# Side-chain preferences of a minibinder against a Cryobacterium DUF1905 protein

The starting design was a 90-residue minibinder, modelled with its third helix lying across strands and loops of a DUF1905 domain-containing protein from Cryobacterium.

Target sequence: MGPTFTFTAALWEYSGTGAWFFVSVPADQAEDIRTLTDGRRGGFGSVKVAAALNRSRWSTSLFPSSEEGTFVLPVKKAIRQAEGVGAGDPVTIVLELLL

Starting binder: NREGDRKVSEEELDRLYERIYRRVYRQFLREEGREDTPELREKLYRVYREARRAMYREFRRKGYKLGYLPEGLRKFEFLLKIMIYDAMQQ

Predicted starting complex, target first:
Amino acid sequence: MGPTFTFTAALWEYSGTGAWFFVSVPADQAEDIRTLTDGRRGGFGSVKVAAALNRSRWSTSLFPSSEEGTFVLPVKKAIRQAEGVGAGDPVTIVLELLL
Amino acid sequence: NREGDRKVSEEELDRLYERIYRRVYRQFLREEGREDTPELREKLYRVYREARRAMYREFRRKGYKLGYLPEGLRKFEFLLKIMIYDAMQQ
């Protein structure tokens, strides 16, 4: 229904937590997302998305990260366990913007 | 020998964390159109303490070096914002 993006990126662990893992959206897709969501973002610049990784489907938000220079997607423990993925693993993500 | 090797005290770090939390909390209220209520304050202060605990582990790993402070505070703010949103999603 909404705009859809597919990319492969390495899963990374947010240091010091052990509980927070993310993937970074490629810069070109992040620019497209910024354009499509201008004036329609939630708090902290967030963008609501439906995410898919392999068989897992969940709703979450993208968050802008100045450190990463792009949007990042949280990947919660339940998803990581279900899909058997961890830090450093390449994952293919499908995002649908929930505008 | 390097200025970045000077240490930040835990008292100074607590003051910086609290300042960031107050700014982020106000930003959250404004951007989400929410009222400041005792229930919301209590809920998000609990999130703040959790984020602070996680970042203290990171600062300890970095030896509380002053040179890490800008990066550590950016990471704290980022984590805090995500954790606030996660807590509000339930």

On helix 3, binder residues Phe78, Leu79, Ile82 and Met83 covered an aromatic patch formed by the target's Tyr14, Trp20, Phe22 and Phe63. Helix 1, together with binder Lys81 and Tyr85, surrounded the target loop carrying Gly43 and Phe44, while helix 2 reached target Ser15. All structures and outcomes described here are computational predictions, untested by experiment. Each variant was compared with its parent, the best design up to that point.

## The aromatic patch and its surroundings

Leu79Met, on helix 3, ranked level with the parent. Methionine kept leucine's contacts with target Tyr14 and Trp20 but not with Thr17. The backbone of binder Lys75 also lost its hydrogen bond to Tyr14, at no evident cost. Leucine was retained.

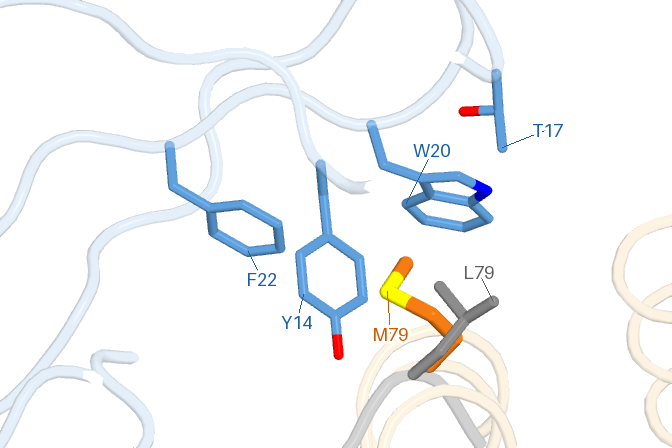
Leu79Met, with the old side chain in gray, the new one in orange, and target Tyr14, Thr17, Trp20 and Phe22 in blue. The close-ups each come from a single predicted structure, whose polar contacts are dashed; the text counts only contacts that most of the models share.

On helix 1, Val24Ala left the ranking essentially unchanged and was not adopted. Valine had rested against target Phe44, which alanine hardly reached. Binder Ile84 now met that ring, possibly compensating.

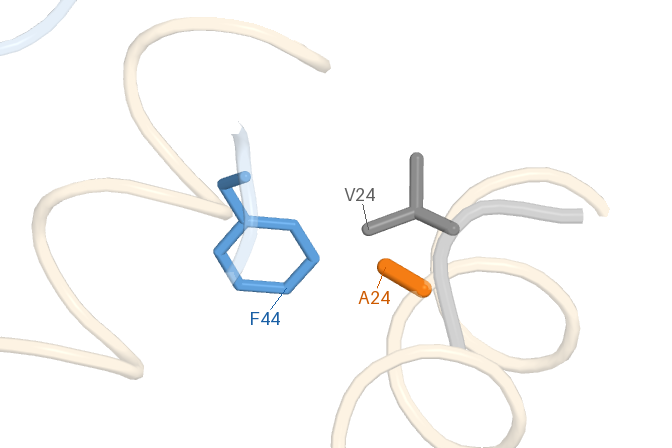
Val24Ala beside target Phe44.

Lys81Met, on helix 3, performed much like the parent in silico, so lysine stayed. Methionine preserved the contact with target Phe44 and added Phe63, but binder Tyr85 lost its hydrogen bond to the backbone of target Gly43. These changes may have offset each other.

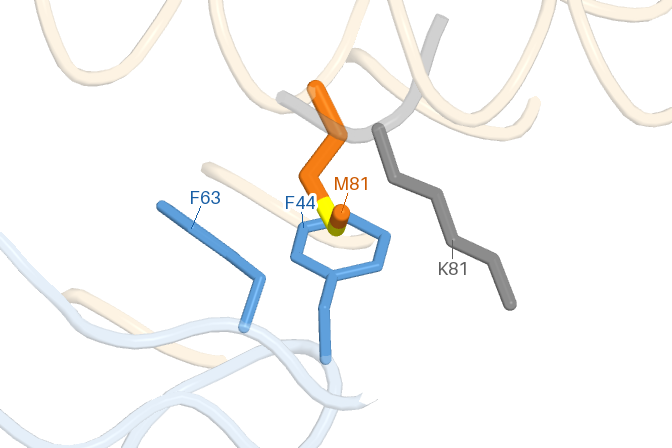
Lys81Met with target Phe44 and Phe63.

Glu71Asp, earlier on the same helix, came out even in the prediction. Glutamate had placed its negative charge near target Glu67, whereas the shorter aspartate made no persistent contact. Any repulsion relieved was apparently minor, and the parent was kept.

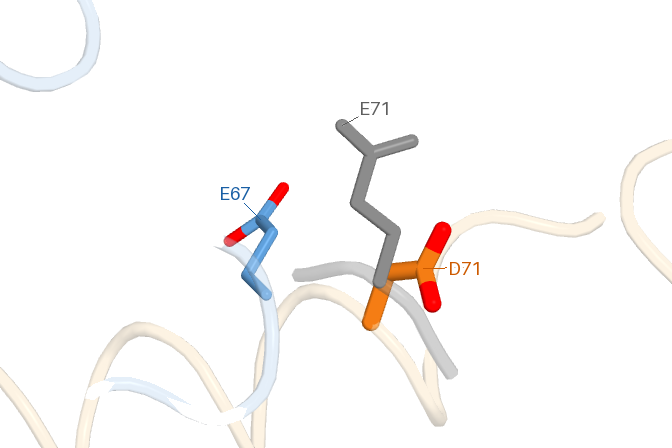
Glu71Asp and target Glu67.

The helix 3 substitution Phe78Met ranked about the same and was set aside. Phenylalanine had spanned target Tyr14, Phe22, Ser65 and Val72, while methionine reached only Tyr14 and Ser65. The contacts did not explain why this smaller footprint was tolerated.

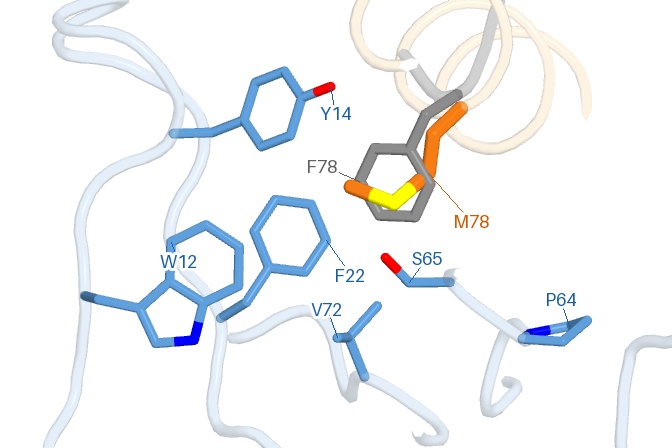
Phe78Met among target Trp12, Tyr14, Phe22, Pro64, Ser65 and Val72.

## The loop from Tyr14 to Trp20

Ala54Leu, on helix 2, outperformed the parent in silico and was carried forward. Alanine had only grazed target Gly16 and Thr17. Leucine settled against Thr17, which binder Leu79 no longer touched, and binder Lys75 gained a salt bridge to target Glu67. The longer nonpolar side chain probably filled a gap between helix 2 and the loop.

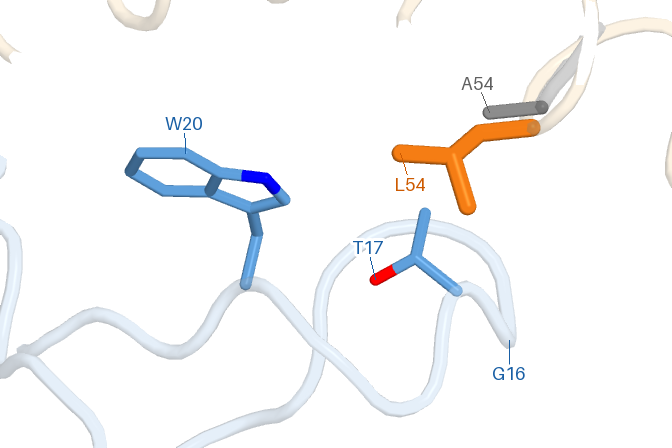
Ala54Leu with target Gly16, Thr17 and Trp20.

Further along helix 2, Arg61Leu ranked alongside the new parent and was not kept. Arginine had donated a hydrogen bond to the backbone of target Ser15, while leucine found no lasting partner. The salt bridge from binder Lys75 to target Glu67 also disappeared, suggesting that neither interaction was essential.

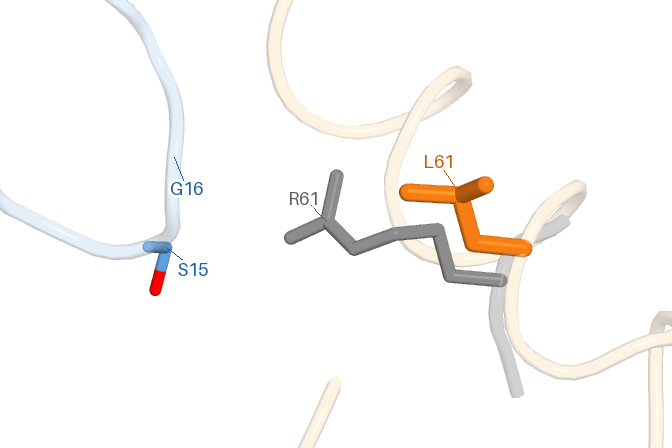
Arg61Leu beside target Ser15 and Gly16.

Lys75Ile, on helix 3, ranked far lower and was rejected. Isoleucine still touched target Tyr14, but the hydrogen bond from the binder backbone to that residue was gone, as was the salt bridge to target Glu67. Earlier variants had lacked these bonds without penalty, so their loss is an incomplete explanation. A β-branched side chain may also have suited this helical site poorly.

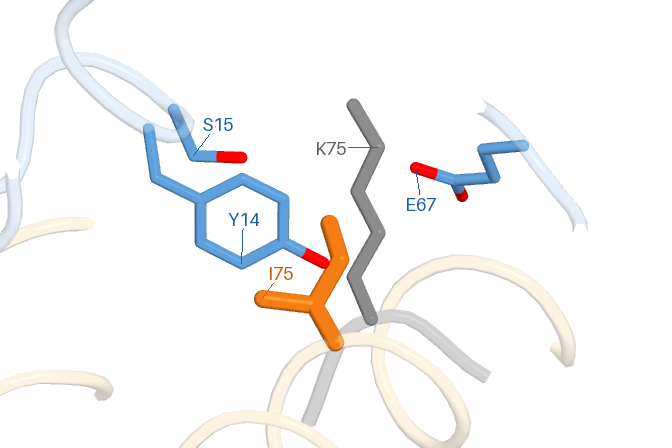
Lys75Ile with target Tyr14, Ser15 and Glu67.

At the same position, Lys75Tyr came out behind in the prediction. Tyrosine gave up the same polar interactions and lay against target Tyr14 and Ser15, while binder Leu79 lost touch with Tyr14. Together, the two variants suggested a preference for a flexible, positively charged side chain, and lysine remained.

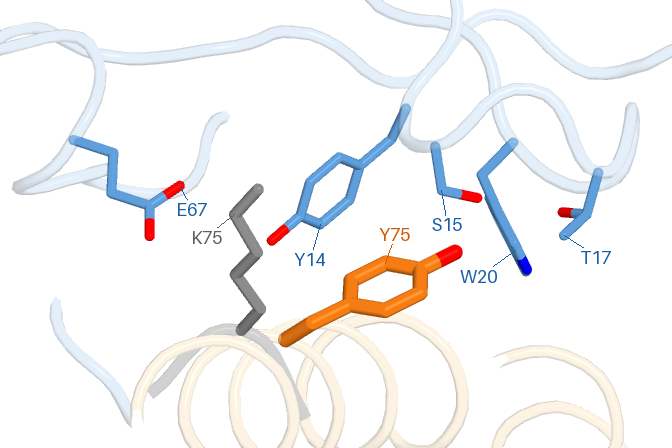
Lys75Tyr among target Tyr14, Ser15, Thr17, Trp20 and Glu67.

## The nonpolar contacts of helices 3 and 1

With Ile82Val on helix 3, the design ranked higher and became the parent. Valine, one carbon smaller, touched target Trp20, Phe22 and Phe63 just as isoleucine had, and binder Phe78 regained a contact with Phe22 that the previous parent lacked. Trimming the side chain may have let the helix sit more comfortably on these rings.

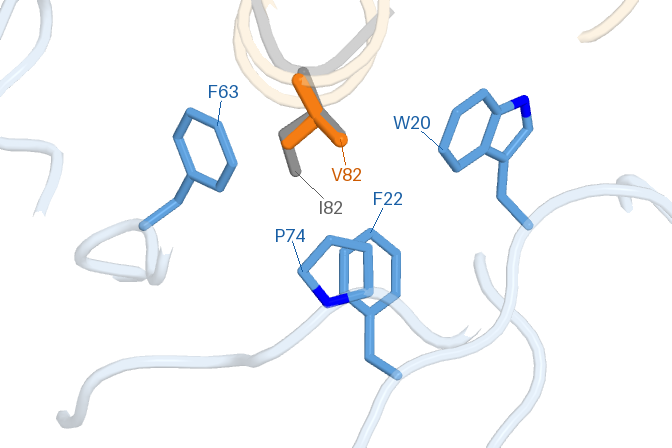
Ile82Val with target Trp20, Phe22, Phe63 and Pro74.

Phe28Met, on helix 1, came out ahead in the prediction and was adopted. Both side chains leaned on target Phe44, but with methionine present, binder Ile84 joined in and binder Glu32 replaced Glu31 against target Gly43. Binder Tyr85 exchanged its hydrogen bond to the Gly43 backbone for one to target Ser46. The flexible methionine plausibly allowed its neighbours to fit more closely around the loop.

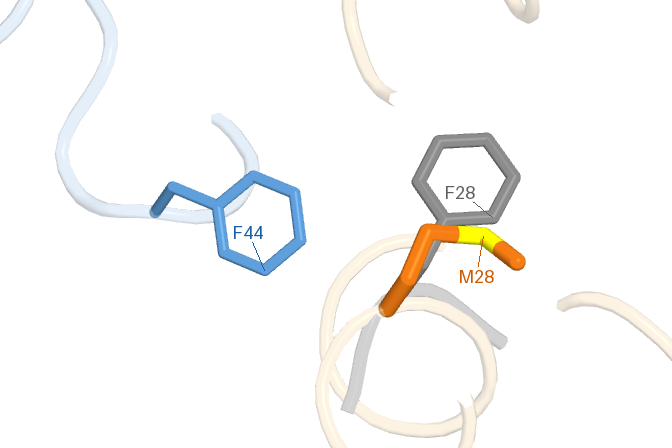
Phe28Met beside target Phe44.

## Around Glu67, Trp20 and Thr17

Glu71Gln, on helix 3, made no appreciable difference to the ranking. The neutral amide replaced a like-charge approach to target Glu67 with a hydrogen bond. As with aspartate, easing the apparent repulsion seemed to matter little, and glutamate was retained.

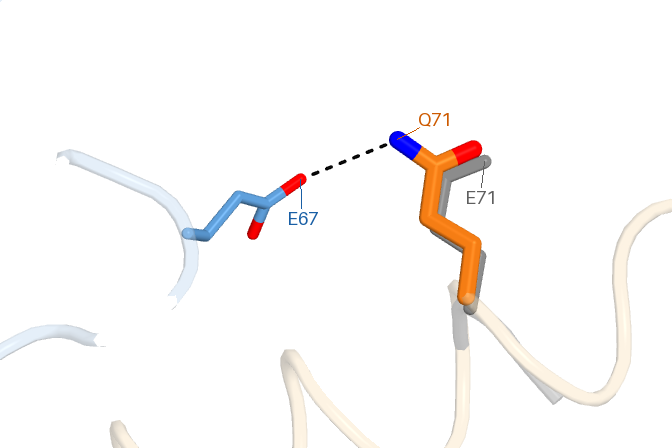
Glu71Gln and target Glu67.

Met83Tyr, also on helix 3, underperformed by a wide margin in silico and was discarded. Tyrosine kept methionine's contact with target Trp20 and added a hydrogen bond to it. However, binder Leu54 parted from target Thr17 and Ala19, and binder Met55 from target Ser15. The bulky ring may have wedged the loop away from helix 2, costing more than the new bond supplied.

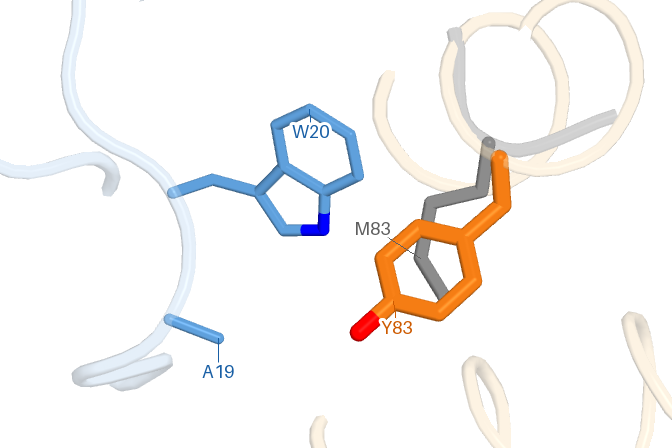
Met83Tyr with target Ala19 and Trp20.

On helix 2, Arg57Thr roughly matched the parent, which stayed in place. Arginine had formed a hydrogen bond to the backbone of target Thr17, whereas threonine merely brushed Gly16. Like the bond from binder Arg61, this link to the loop appeared dispensable.

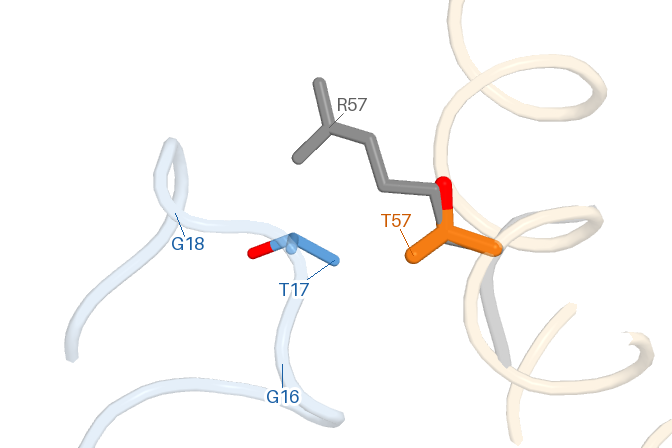
Arg57Thr beside target Gly16, Thr17 and Gly18.

## The end of helix 3 and the Phe44 loop

The Ile84Tyr variant ranked lower, so isoleucine was kept. Either side chain contacted target Phe44, but with tyrosine, binder Tyr85 and Gln89 lost their hydrogen bonds to target Lys48, and binder Glu32 no longer rested against target Gly43. The larger side chain probably disturbed the surrounding fit.

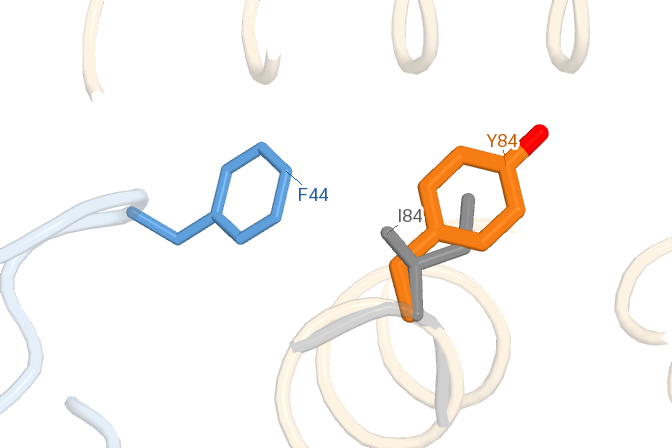
Ile84Tyr with target Phe44.

At the adjacent position, Tyr85Thr came out about level and was not carried forward. Tyrosine had touched target Gly43, Phe44, Ser46, Ser61 and Phe63, with hydrogen bonds to Ser46 and Lys48. Threonine kept only Phe63, and binder Gln89 moved its hydrogen bond from Lys48 to Ser61. Why so extensive a loss had so little effect was unclear from the contacts.

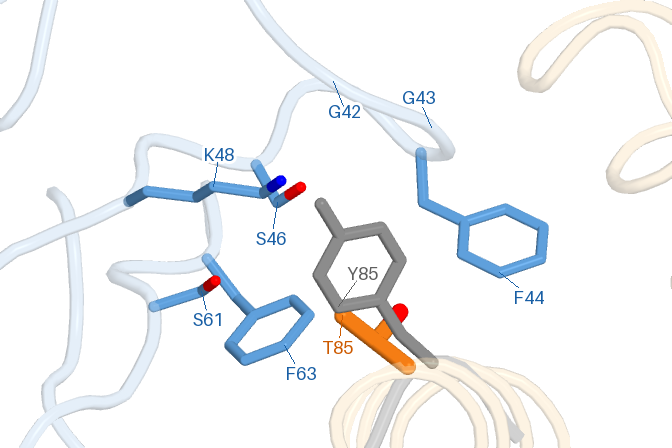
Tyr85Thr among target Gly42, Gly43, Phe44, Ser46, Lys48, Ser61 and Phe63.

## The interface as a whole

The best design combined Phe28Met, Ala54Leu and Ile82Val. It ranked far higher than the starting design, and its interface was predicted with confidence.

Final binder: NREGDRKVSEEELDRLYERIYRRVYRQMLREEGREDTPELREKLYRVYREARRLMYREFRRKGYKLGYLPEGLRKFEFLLKVMIYDAMQQ

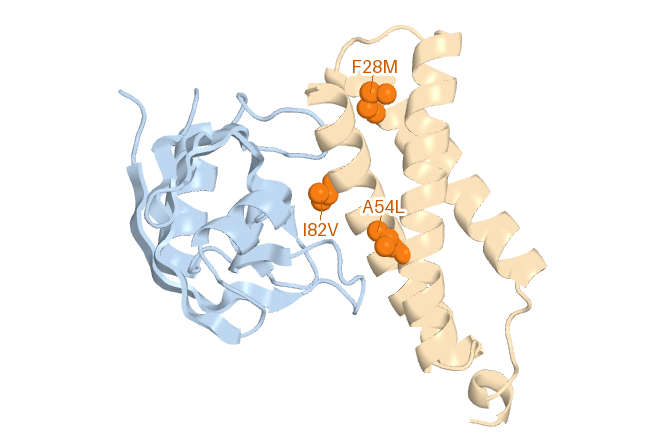
The final complex, with the target in pale blue, the binder in pale orange and the side chains that differ from the start as orange spheres.

The predictions favored a binder that covered the target's aromatic residues with moderately sized nonpolar side chains: valine at 82 against Trp20, Phe22 and Phe63, methionine at 83 against Trp20, and methionine at 28 with isoleucine at 84 around Phe44. They also favored leucine at 54 to reach target Thr17, and lysine at 75 beside target Tyr14 and Glu67. Binder positions 24, 57, 61, 71, 78, 79, 81 and 85 tolerated the single substitutions tried, so a broad footprint did not by itself make a residue indispensable. The choices to avoid, according to the predictions, were isoleucine or tyrosine in place of Lys75, and tyrosine at 83 or 84, where added bulk preserved the local contact but came with losses elsewhere in the interface.